# Fitting an antibody to the iron uptake protein FeoA

A strand tyrosine is the only aromatic residue in this site on ferrous iron uptake protein FeoA, from Eubacteriales. The site also takes in loops and a helical stretch bearing two methionines.

Target sequence: MKTLKDVKPGQSAVVDKVLVTGTAKGRLMAMGVLKGATIGVVKVAPLGDPIEVQIKGYNLSFRKSEAEQIMVL

Starting antibody Fv: VH: EVQLVQSGAEVKKPGSSVKVSCKASGGSSINYMDSWVRQAPGQGLEWMGAIFPTYGVPNYAQKFQGRVTITADESTSTAYMELSSLRSEDTAVYYCARSVDNPHVLDYWGQGTLVTVSS VL: NFMLTQPHSVSESPGKTVTISCTRSSGSITSSFVQWYQQRPGSAPTTVIYESNKRPSGVPDRFSGSIDSSSNSASLTISGLKTEDEADYYCQSFDISSVAPIFGGGTKLTVL

Structure prediction before any mutation:
């Protein structure tokens, strides 16, 4: 199962689904992490955390634990 | 094209609750989000919260946390906003708005529902 | 947690060009897209600019949006002003930290 954590810097992936539930899911979806959205990984810090991405023209930072909850195609 | 039609105006007493509906027609997006935005007389726009109806997942503005409940019934294409413990400063026009692609963009707006809170 | 500041009112003659500013108080204006909404008296808002510089179908090309990083602001420019453009205009951006849209205070445009 591939997640956003597995996407390398300079590559993009398409969101399949968000694995968390409740308010955490609502937050991610409101930030644009939706099925079919393209997320580009800009850079990953040396220990794999945080992961900087671009979505819909703006940048977000995810902890490794958050990126593991975002399934990609 | 999406059309949003809201329920009619309401007059409420302080301490009571109001529930406004927003029925959608048209459109084909699966990731749409419905927001609720209010406008007090002579004032600007104030976001209250939103829901992704397909997933039933709401997000609320901190100011309204604990007083607002946003729900949706996908089978009737209708979203609802309920505001409890009403005060006179809650007198406003309440709008629903729909985002069809980017949840940060309010693409379509309902006609508004005037809620008047008076004793 | 940021604010968007707009002038309270602007006015200009028919046929001229007006620019309405929207200045962000903290963090960069480029951190999120900026939308612009038009609200004619007694009516619901309608979207005239989305994603900072895009127009919805049906919005005339005399409406344009832009970003100025140096002044930390967005602008709505309306050229060839018509009396029907008289309305309130709101900018809106998104605050990632509170996961919420932020609206500017609104600008009343008078065409005279």
């Amino acid at each position: 199962m591939k997640t956003l954590k597995d996407v390398k810097p300079g590559q993009s992936a398409v969101v399949d689904k968000v694995l968390v539930t409740g308010t955490a899911k609502g937050r991610l979806m409101a930030m644009g992490v939706l099925k079919g959205a393209t997320i580009g990984v800009v850079k990953v810090a040396p220990l794999g955390d945080p992961i900087e991405v671009q979505i819909k023209g703006y940048n977000l930072s995810f902890r490794k634990s958050e990126a593991e909850q975002i399934m990609v195609l | 094209e999406v059309q949003l039609v809201q329920s009619g105006a309401e007059v409420k007493k302080p301490g009571s609750s109001v529930k406004v509906s927003c029925k959608a027609s048209g459109g084909s997006s699966i990731n749409y989000m419905d927001s609720w935005v209010r406008q007090a007389p002579g004032q600007g726009l104030e976001w209250m919260g939103a829901i992704f109806p397909t997933y039933g997942v709401p997000n609320y503005a901190q100011k309204f946390q604990g007083r607002v409940t946003i729900t949706a019934d996908e089978s009737t294409s209708t979203a609802y906003m309920e505001l409890s413990s009403l005060r006179s400063e809650d007198t406003a026009v309440y709008y629903c708005a729909r985002s069809v692609d980017n949840p940060h963009v309010l693409d379509y707006w309902g006609q508004g529902t005037l809620v008047t809170v008076s004793s | 947690n940021f604010m968007l500041t707009q002038p309270h009112s602007v006015s200009e003659s028919p046929g001229k060009t007006v620019t309405i500013s929207c200045t962000r108080s903290s963090g960069s204006i480029t951190s999120s897209f900026v939308q612009w909404y038009q609200q004619r008296p007694g009516s619901a808002p309608t979207t005239v600019i989305y994603e900072s510089n895009k127009r919805p179908s049906g919005v005339p090309d005399r409406f344009s949006g832009s970003i100025d990083s140096s002044s930390n602001s967005a602008s709505l420019t309306i050229s060839g002003l018509k009396t029907e453009d008289e309305a309130d205009y709101y900018c809106q951006s998104f605050d990632i930290s509170s996961v919420a849209p932020i609206f500017g205070g609104g600008t009343k445009l008078t065409v005279l």

Numbering is sequential along each chain, and antibody residues are marked heavy or light. All structures and binding effects here are computed, not measured. Each design is compared with the baseline, the best design so far.

## Tyrosine in place of heavy Phe52

What does adding a hydroxyl to this CDR-H2 ring do?

Result: Predicted binding is reduced. Phenylalanine rests against target Met29, Ala30 and Leu34. Tyrosine hydrogen-bonds to the Met29 backbone but loses Ala30, while light Ile96 loses target Leu60. The bond apparently cannot repay the lost packing.

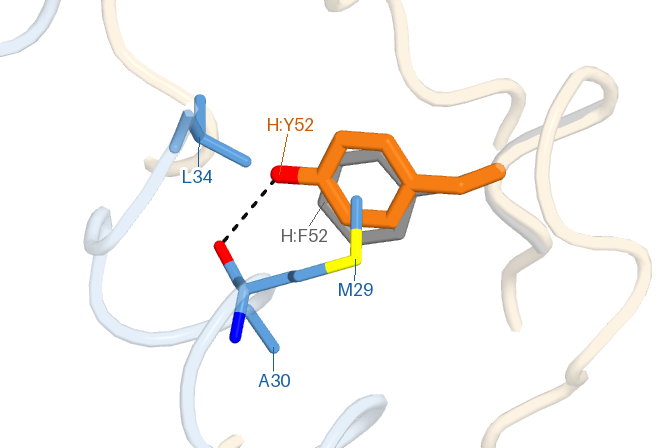
Tyrosine (orange) in place of heavy Phe52 (gray), with target Met29, Ala30 and Leu34 (blue). Only one of the repeated predictions is pictured each time, with dashes for its possible hydrogen bonds; the text goes by what most predictions agree on, which may be fewer bonds.

## Aspartate in place of light Val99

How does an acid fare at this CDR-L3 position?

Result: Predicted binding is greatly reduced. Valine lies against target Arg27 and Met31, whereas aspartate cannot be placed reliably. Despite the nearby arginine, burying a charge beside methionine may be costly.

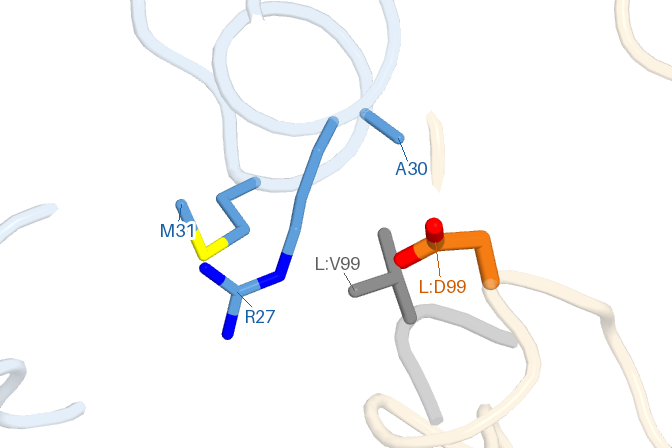
Aspartate in place of light Val99, with target Arg27, Ala30 and Met31.

## Tyrosine in place of light Val99

What about an aromatic ring there?

Result: Predicted binding is essentially unchanged. Tyrosine keeps valine's two partners, and light Phe94 picks up target Ala30. The ring seems to fit without adding much, so valine stays.

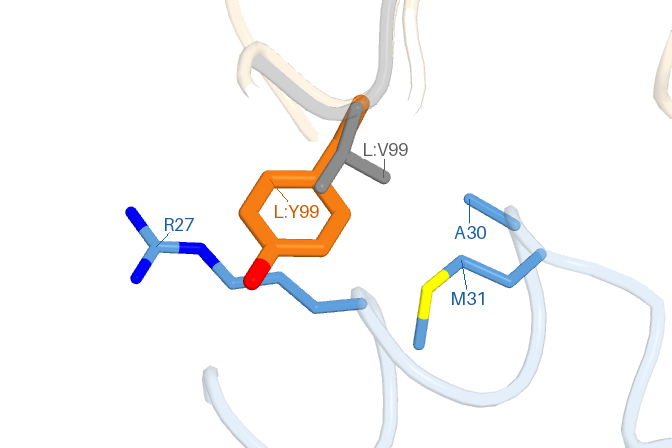
Tyrosine in place of light Val99, with target Arg27, Ala30 and Met31.

## Asparagine in place of light Ser32, alanine in place of light Pro101

What happens when CDR-L1 and CDR-L3 change together?

Result: Predicted binding is improved, and both mutations enter the baseline. Serine only grazes target Tyr58, while the longer asparagine settles against it. Light Glu51 gains a salt bridge to target Lys56, and light Phe94 meets target Ala30. Light position 101 makes no lasting contact either way, but neither mutation can be credited alone.

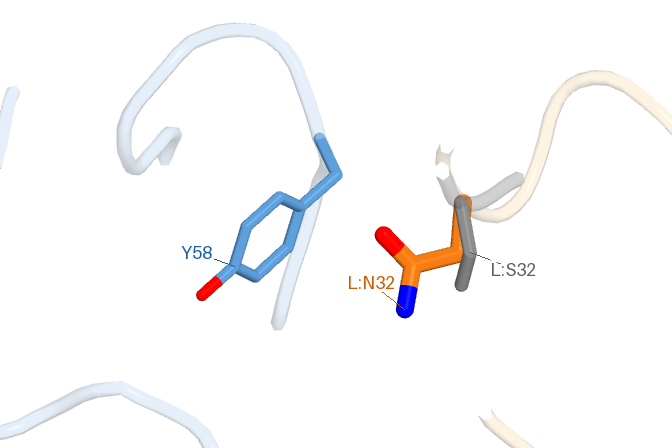
Asparagine in place of light Ser32, with target Tyr58.

## Arginine in place of light Ile96

Does a long, positive side chain suit this part of CDR-L3?

Result: It reduces predicted binding. Isoleucine touches target Tyr58 and Leu60. Arginine keeps Leu60 and hydrogen-bonds to the backbone of target Asn59, but gives up Tyr58, and the light Glu51 salt bridge disappears. Nonpolar packing seems more useful here.

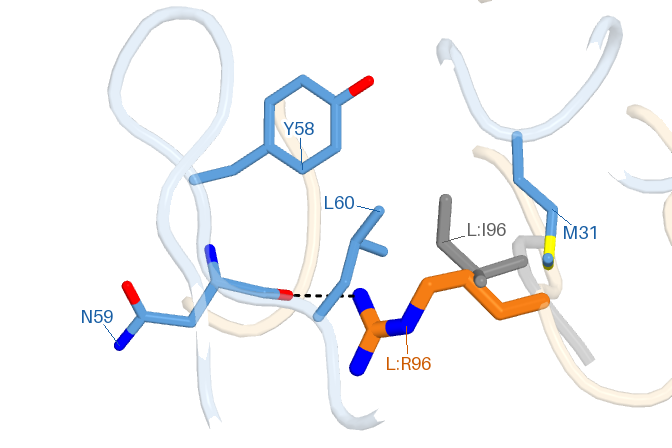
Arginine in place of light Ile96, with target Met31, Tyr58, Asn59 and Leu60.

## Glutamate in place of heavy Pro103, asparagine in place of light Ser31

What comes of pairing an acid in CDR-H3 with an amide in CDR-L1?

Result: Predicted binding is sharply reduced. In the baseline, proline leans on target Leu34 and serine brushes target Tyr58 and Asn59. Neither replacement has a dependable modelled position. Losing proline's rigidity could matter, though the pair leaves the cause open.

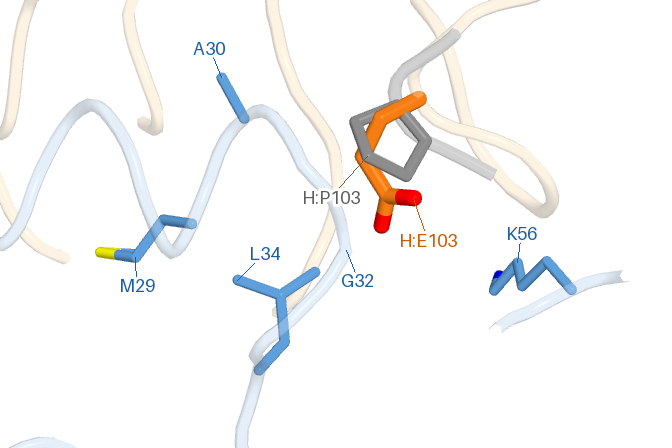
Glutamate in place of heavy Pro103, with target residues including Gly32 and Leu34.

## Phenylalanine in place of light Asn32

How does a nonpolar ring compare with this amide?

Result: Predicted binding is improved, and phenylalanine joins the baseline. It keeps target Tyr58 and takes over target Leu60 from light Ile96, plausibly covering these hydrophobic strand residues better.

Elsewhere, the light Ile96 backbone gains a hydrogen bond to target Arg27, and heavy Asn59 replaces heavy Val57 against target Gly26. The light Glu51 salt bridge is lost, suggesting that it is dispensable.

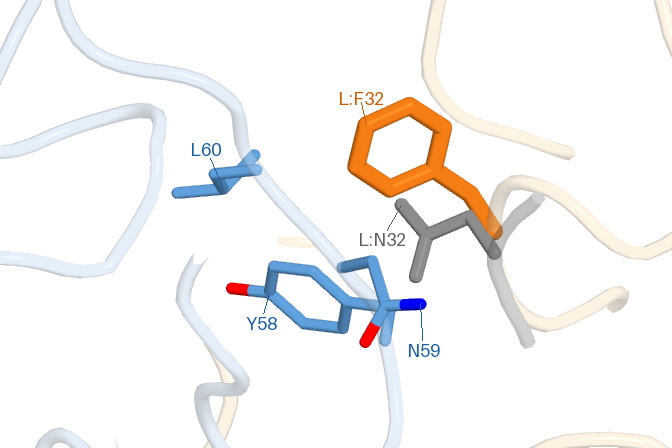
Phenylalanine in place of light Asn32, with target Tyr58, Asn59 and Leu60.

## Proline in place of light Phe33

What does proline do one position along?

Result: Predicted binding is greatly reduced. Phenylalanine spans target Lys56, Gly57 and Tyr58, while proline reaches only Tyr58. Besides covering less surface, it may distort the CDR-L1 backbone.

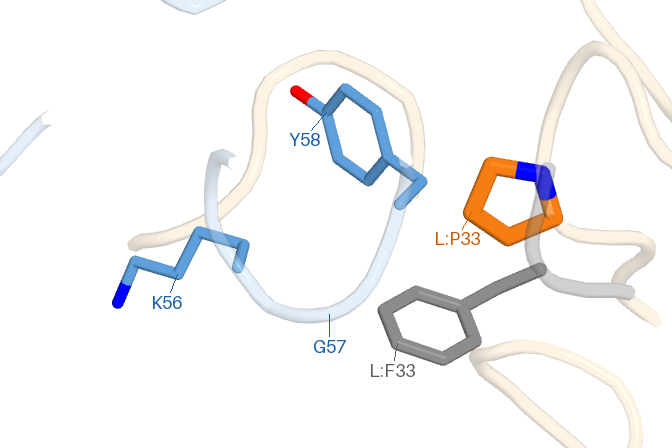
Proline in place of light Phe33, with target Lys56, Gly57 and Tyr58.

## Isoleucine in place of heavy Asp101

What if this CDR-H3 acid becomes hydrophobic?

Result: The mutation strongly reduces predicted binding. Aspartate forms a salt bridge with target Lys56, which isoleucine hardly reaches, and heavy Asn102 also loses that lysine. The missing charge pair is the likely cause.

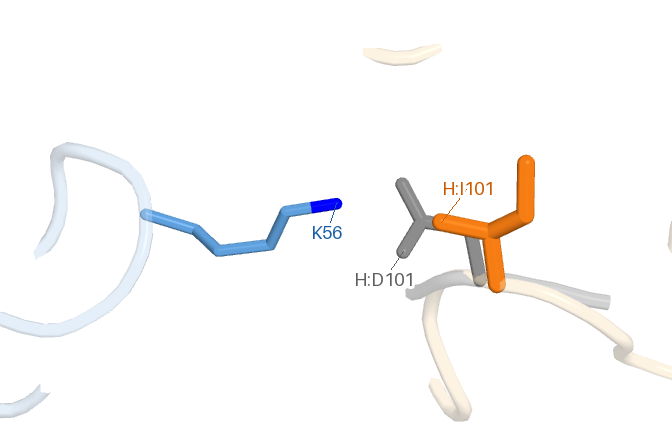
Isoleucine in place of heavy Asp101, with target Lys56.

## Leucine in place of heavy Val57

What difference does one more carbon make in CDR-H2?

Result: Predicted binding is reduced. Valine contacts target Lys25 and Met29; leucine keeps Lys25 but trades Met29 for target Gly22 and Gly26. Heavy Asn59 loses Gly26, and light Ile96 loses its backbone hydrogen bond. The longer side chain may shift how the antibody sits on the helix.

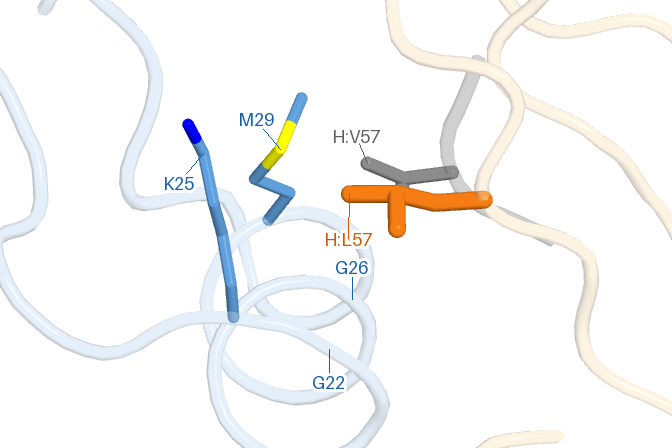
Leucine in place of heavy Val57, with target Gly22, Lys25, Gly26 and Met29.

## Tryptophan in place of light Val99

How does the largest aromatic side chain fare here?

Result: Predicted binding is greatly reduced. Valine now touches only target Arg27, and tryptophan adds target Ala30 and Met31. However, light Ile96 loses its hydrogen bond, and heavy Asn59 and Asn102 lose packing. Since tyrosine is tolerated in an earlier baseline, the wider double ring may exceed the available room.

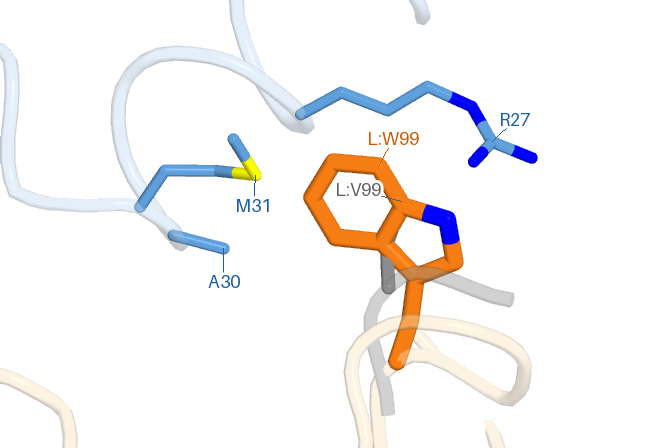
Tryptophan in place of light Val99, with target Arg27, Ala30 and Met31.

## Arginine in place of light Ser31, tyrosine in place of light Phe94

What follows from adding a charge and a hydroxyl together?

Result: The pair sharply reduces predicted binding. Arginine, like serine, only skims the target. Phenylalanine sits against target Met31, while tyrosine merely grazes target Ala30. New hydrogen bonds from heavy Asn102 and His104 to target Tyr58 apparently do not compensate, though neither mutation can be singled out.

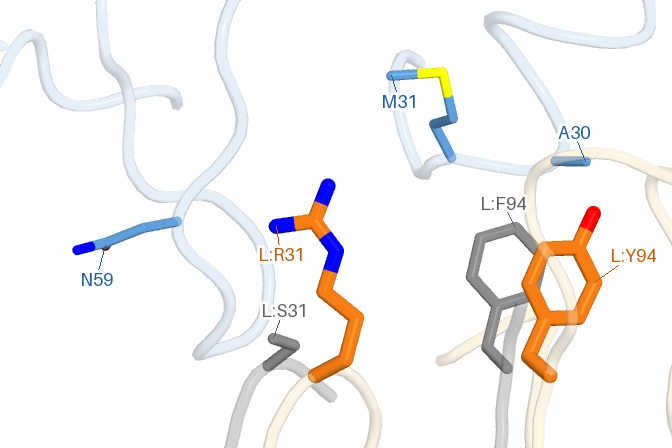
Arginine in place of light Ser31 and tyrosine in place of light Phe94, with target Ala30, Met31 and Asn59.

## Tryptophan in place of light Ile96

Does this position suit a larger hydrophobic residue?

Result: Predicted binding is strongly reduced. Tryptophan preserves the backbone bond to target Arg27 and the contact with target Met31, and adds packing against Arg27. Yet light Phe32 loses target Leu60, and light Phe33 and heavy Asn102 lose target Lys56. The bulk probably displaces its neighbours.

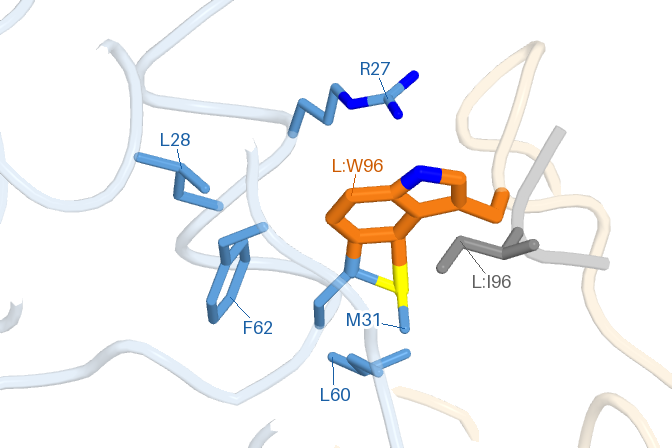
Tryptophan in place of light Ile96, with target residues including Arg27, Met31 and Leu60.

## Asparagine in place of heavy Tyr32

What happens when a CDR-H1 ring gives way to a small amide?

Result: Predicted binding is improved, making this the baseline. Neither residue touches the target consistently, but heavy Ile30 gains target Lys35 and heavy Pro103 gains target Gly32. The effect looks indirect, perhaps through the way the loops settle.

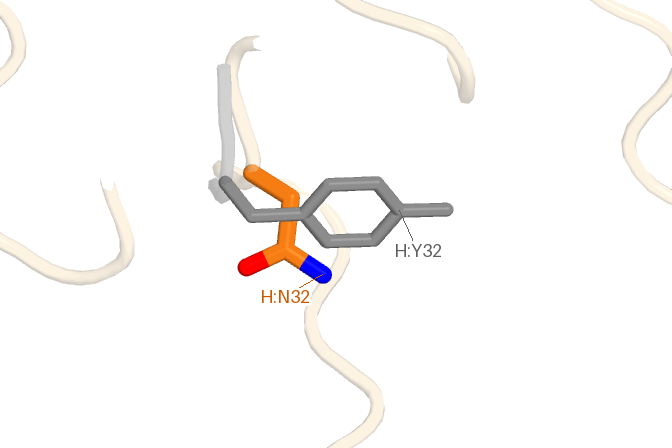
Asparagine in place of heavy Tyr32, with no target residue near enough to draw.

## Tryptophan in place of heavy Tyr55, tyrosine in place of light Phe33

How do two exchanges between aromatic residues play out?

Result: Together they reduce predicted binding. Tryptophan keeps the contacts with target Lys25 and Met29. Light Tyr33 keeps target Lys56 and hydrogen-bonds to its backbone, but leaves target Gly57 and Tyr58. The light Glu51 salt bridge returns, while heavy Asn59 loses packing against target Gly26. Lost packing may outweigh the polar gains, but each mutation's share is unknown.

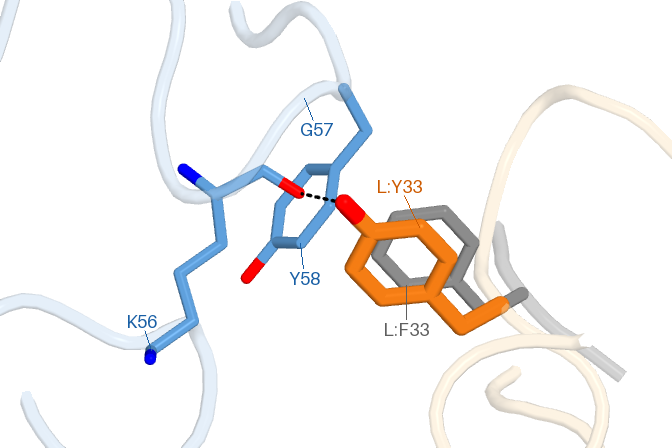
Tyrosine in place of light Phe33, with target Lys56, Gly57 and Tyr58.

## Leucine in place of heavy Phe52

How does a branched hydrocarbon compare with this ring?

Result: Predicted binding is greatly reduced. Leucine holds target Met29 and Leu34 but, like tyrosine, loses target Ala30. Heavy Val57 also parts from target Lys25, and heavy Asn59 from target Gly26. An unsubstituted ring seems to seat CDR-H2 best.

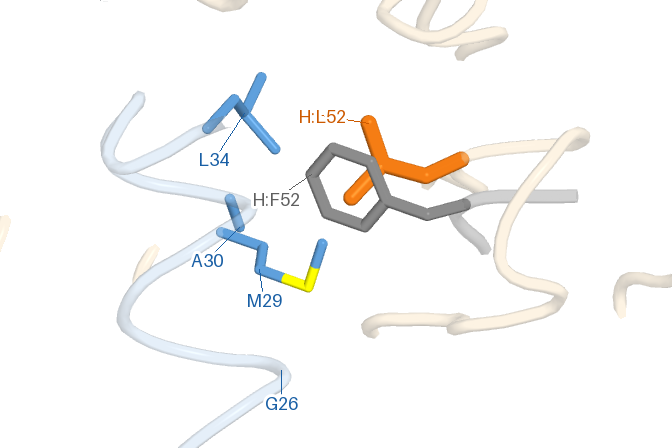
Leucine in place of heavy Phe52, with target Gly26, Met29, Ala30 and Leu34.

## What FeoA wants from a binder

The best design in the series has phenylalanine in place of light Ser32, alanine in place of light Pro101 and asparagine in place of heavy Tyr32. Its predicted binding is greatly improved over the start, and its interface is modelled with confidence.

Final sequence: VH: EVQLVQSGAEVKKPGSSVKVSCKASGGSSINNMDSWVRQAPGQGLEWMGAIFPTYGVPNYAQKFQGRVTITADESTSTAYMELSSLRSEDTAVYYCARSVDNPHVLDYWGQGTLVTVSS VL: NFMLTQPHSVSESPGKTVTISCTRSSGSITSFFVQWYQQRPGSAPTTVIYESNKRPSGVPDRFSGSIDSSSNSASLTISGLKTEDEADYYCQSFDISSVAAIFGGGTKLTVL

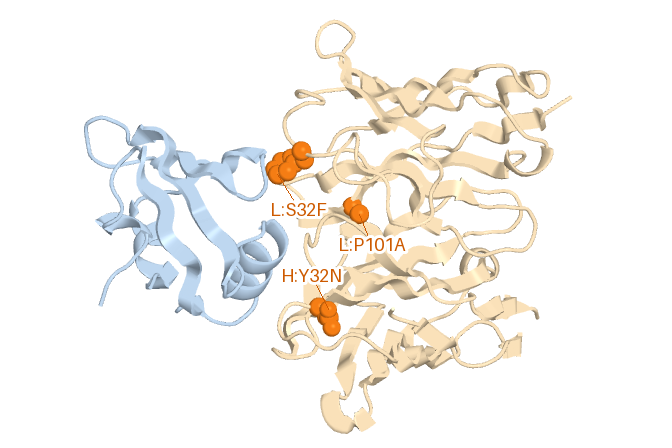
The final complex, with the target pale blue, the antibody pale orange and side chains that differ from the start as orange spheres.

Along the target's helix and following loop, the predictions favor close nonpolar packing: heavy Phe52 across target Met29, Ala30 and Leu34, supported by heavy Tyr55 and Pro103, with compact side chains at heavy Val57 and light Ile96. Light position 99 accepts valine or tyrosine. Heavy Asn31, Asn59 and His104 add hydrogen bonds to the target backbone.

From target Lys56 to Leu60, the predictions favor phenylalanines at light positions 32 and 33, and an acid at heavy position 101 to pair with the lysine. Away from direct contact, they prefer asparagine to tyrosine at heavy position 32.

They disfavor tryptophan at light 96 or 99, arginine at light 96, aspartate at light 99, proline at light 33 and leucine at heavy 52 or 57. More generally, they caution against giving up established packing for a new hydrogen bond.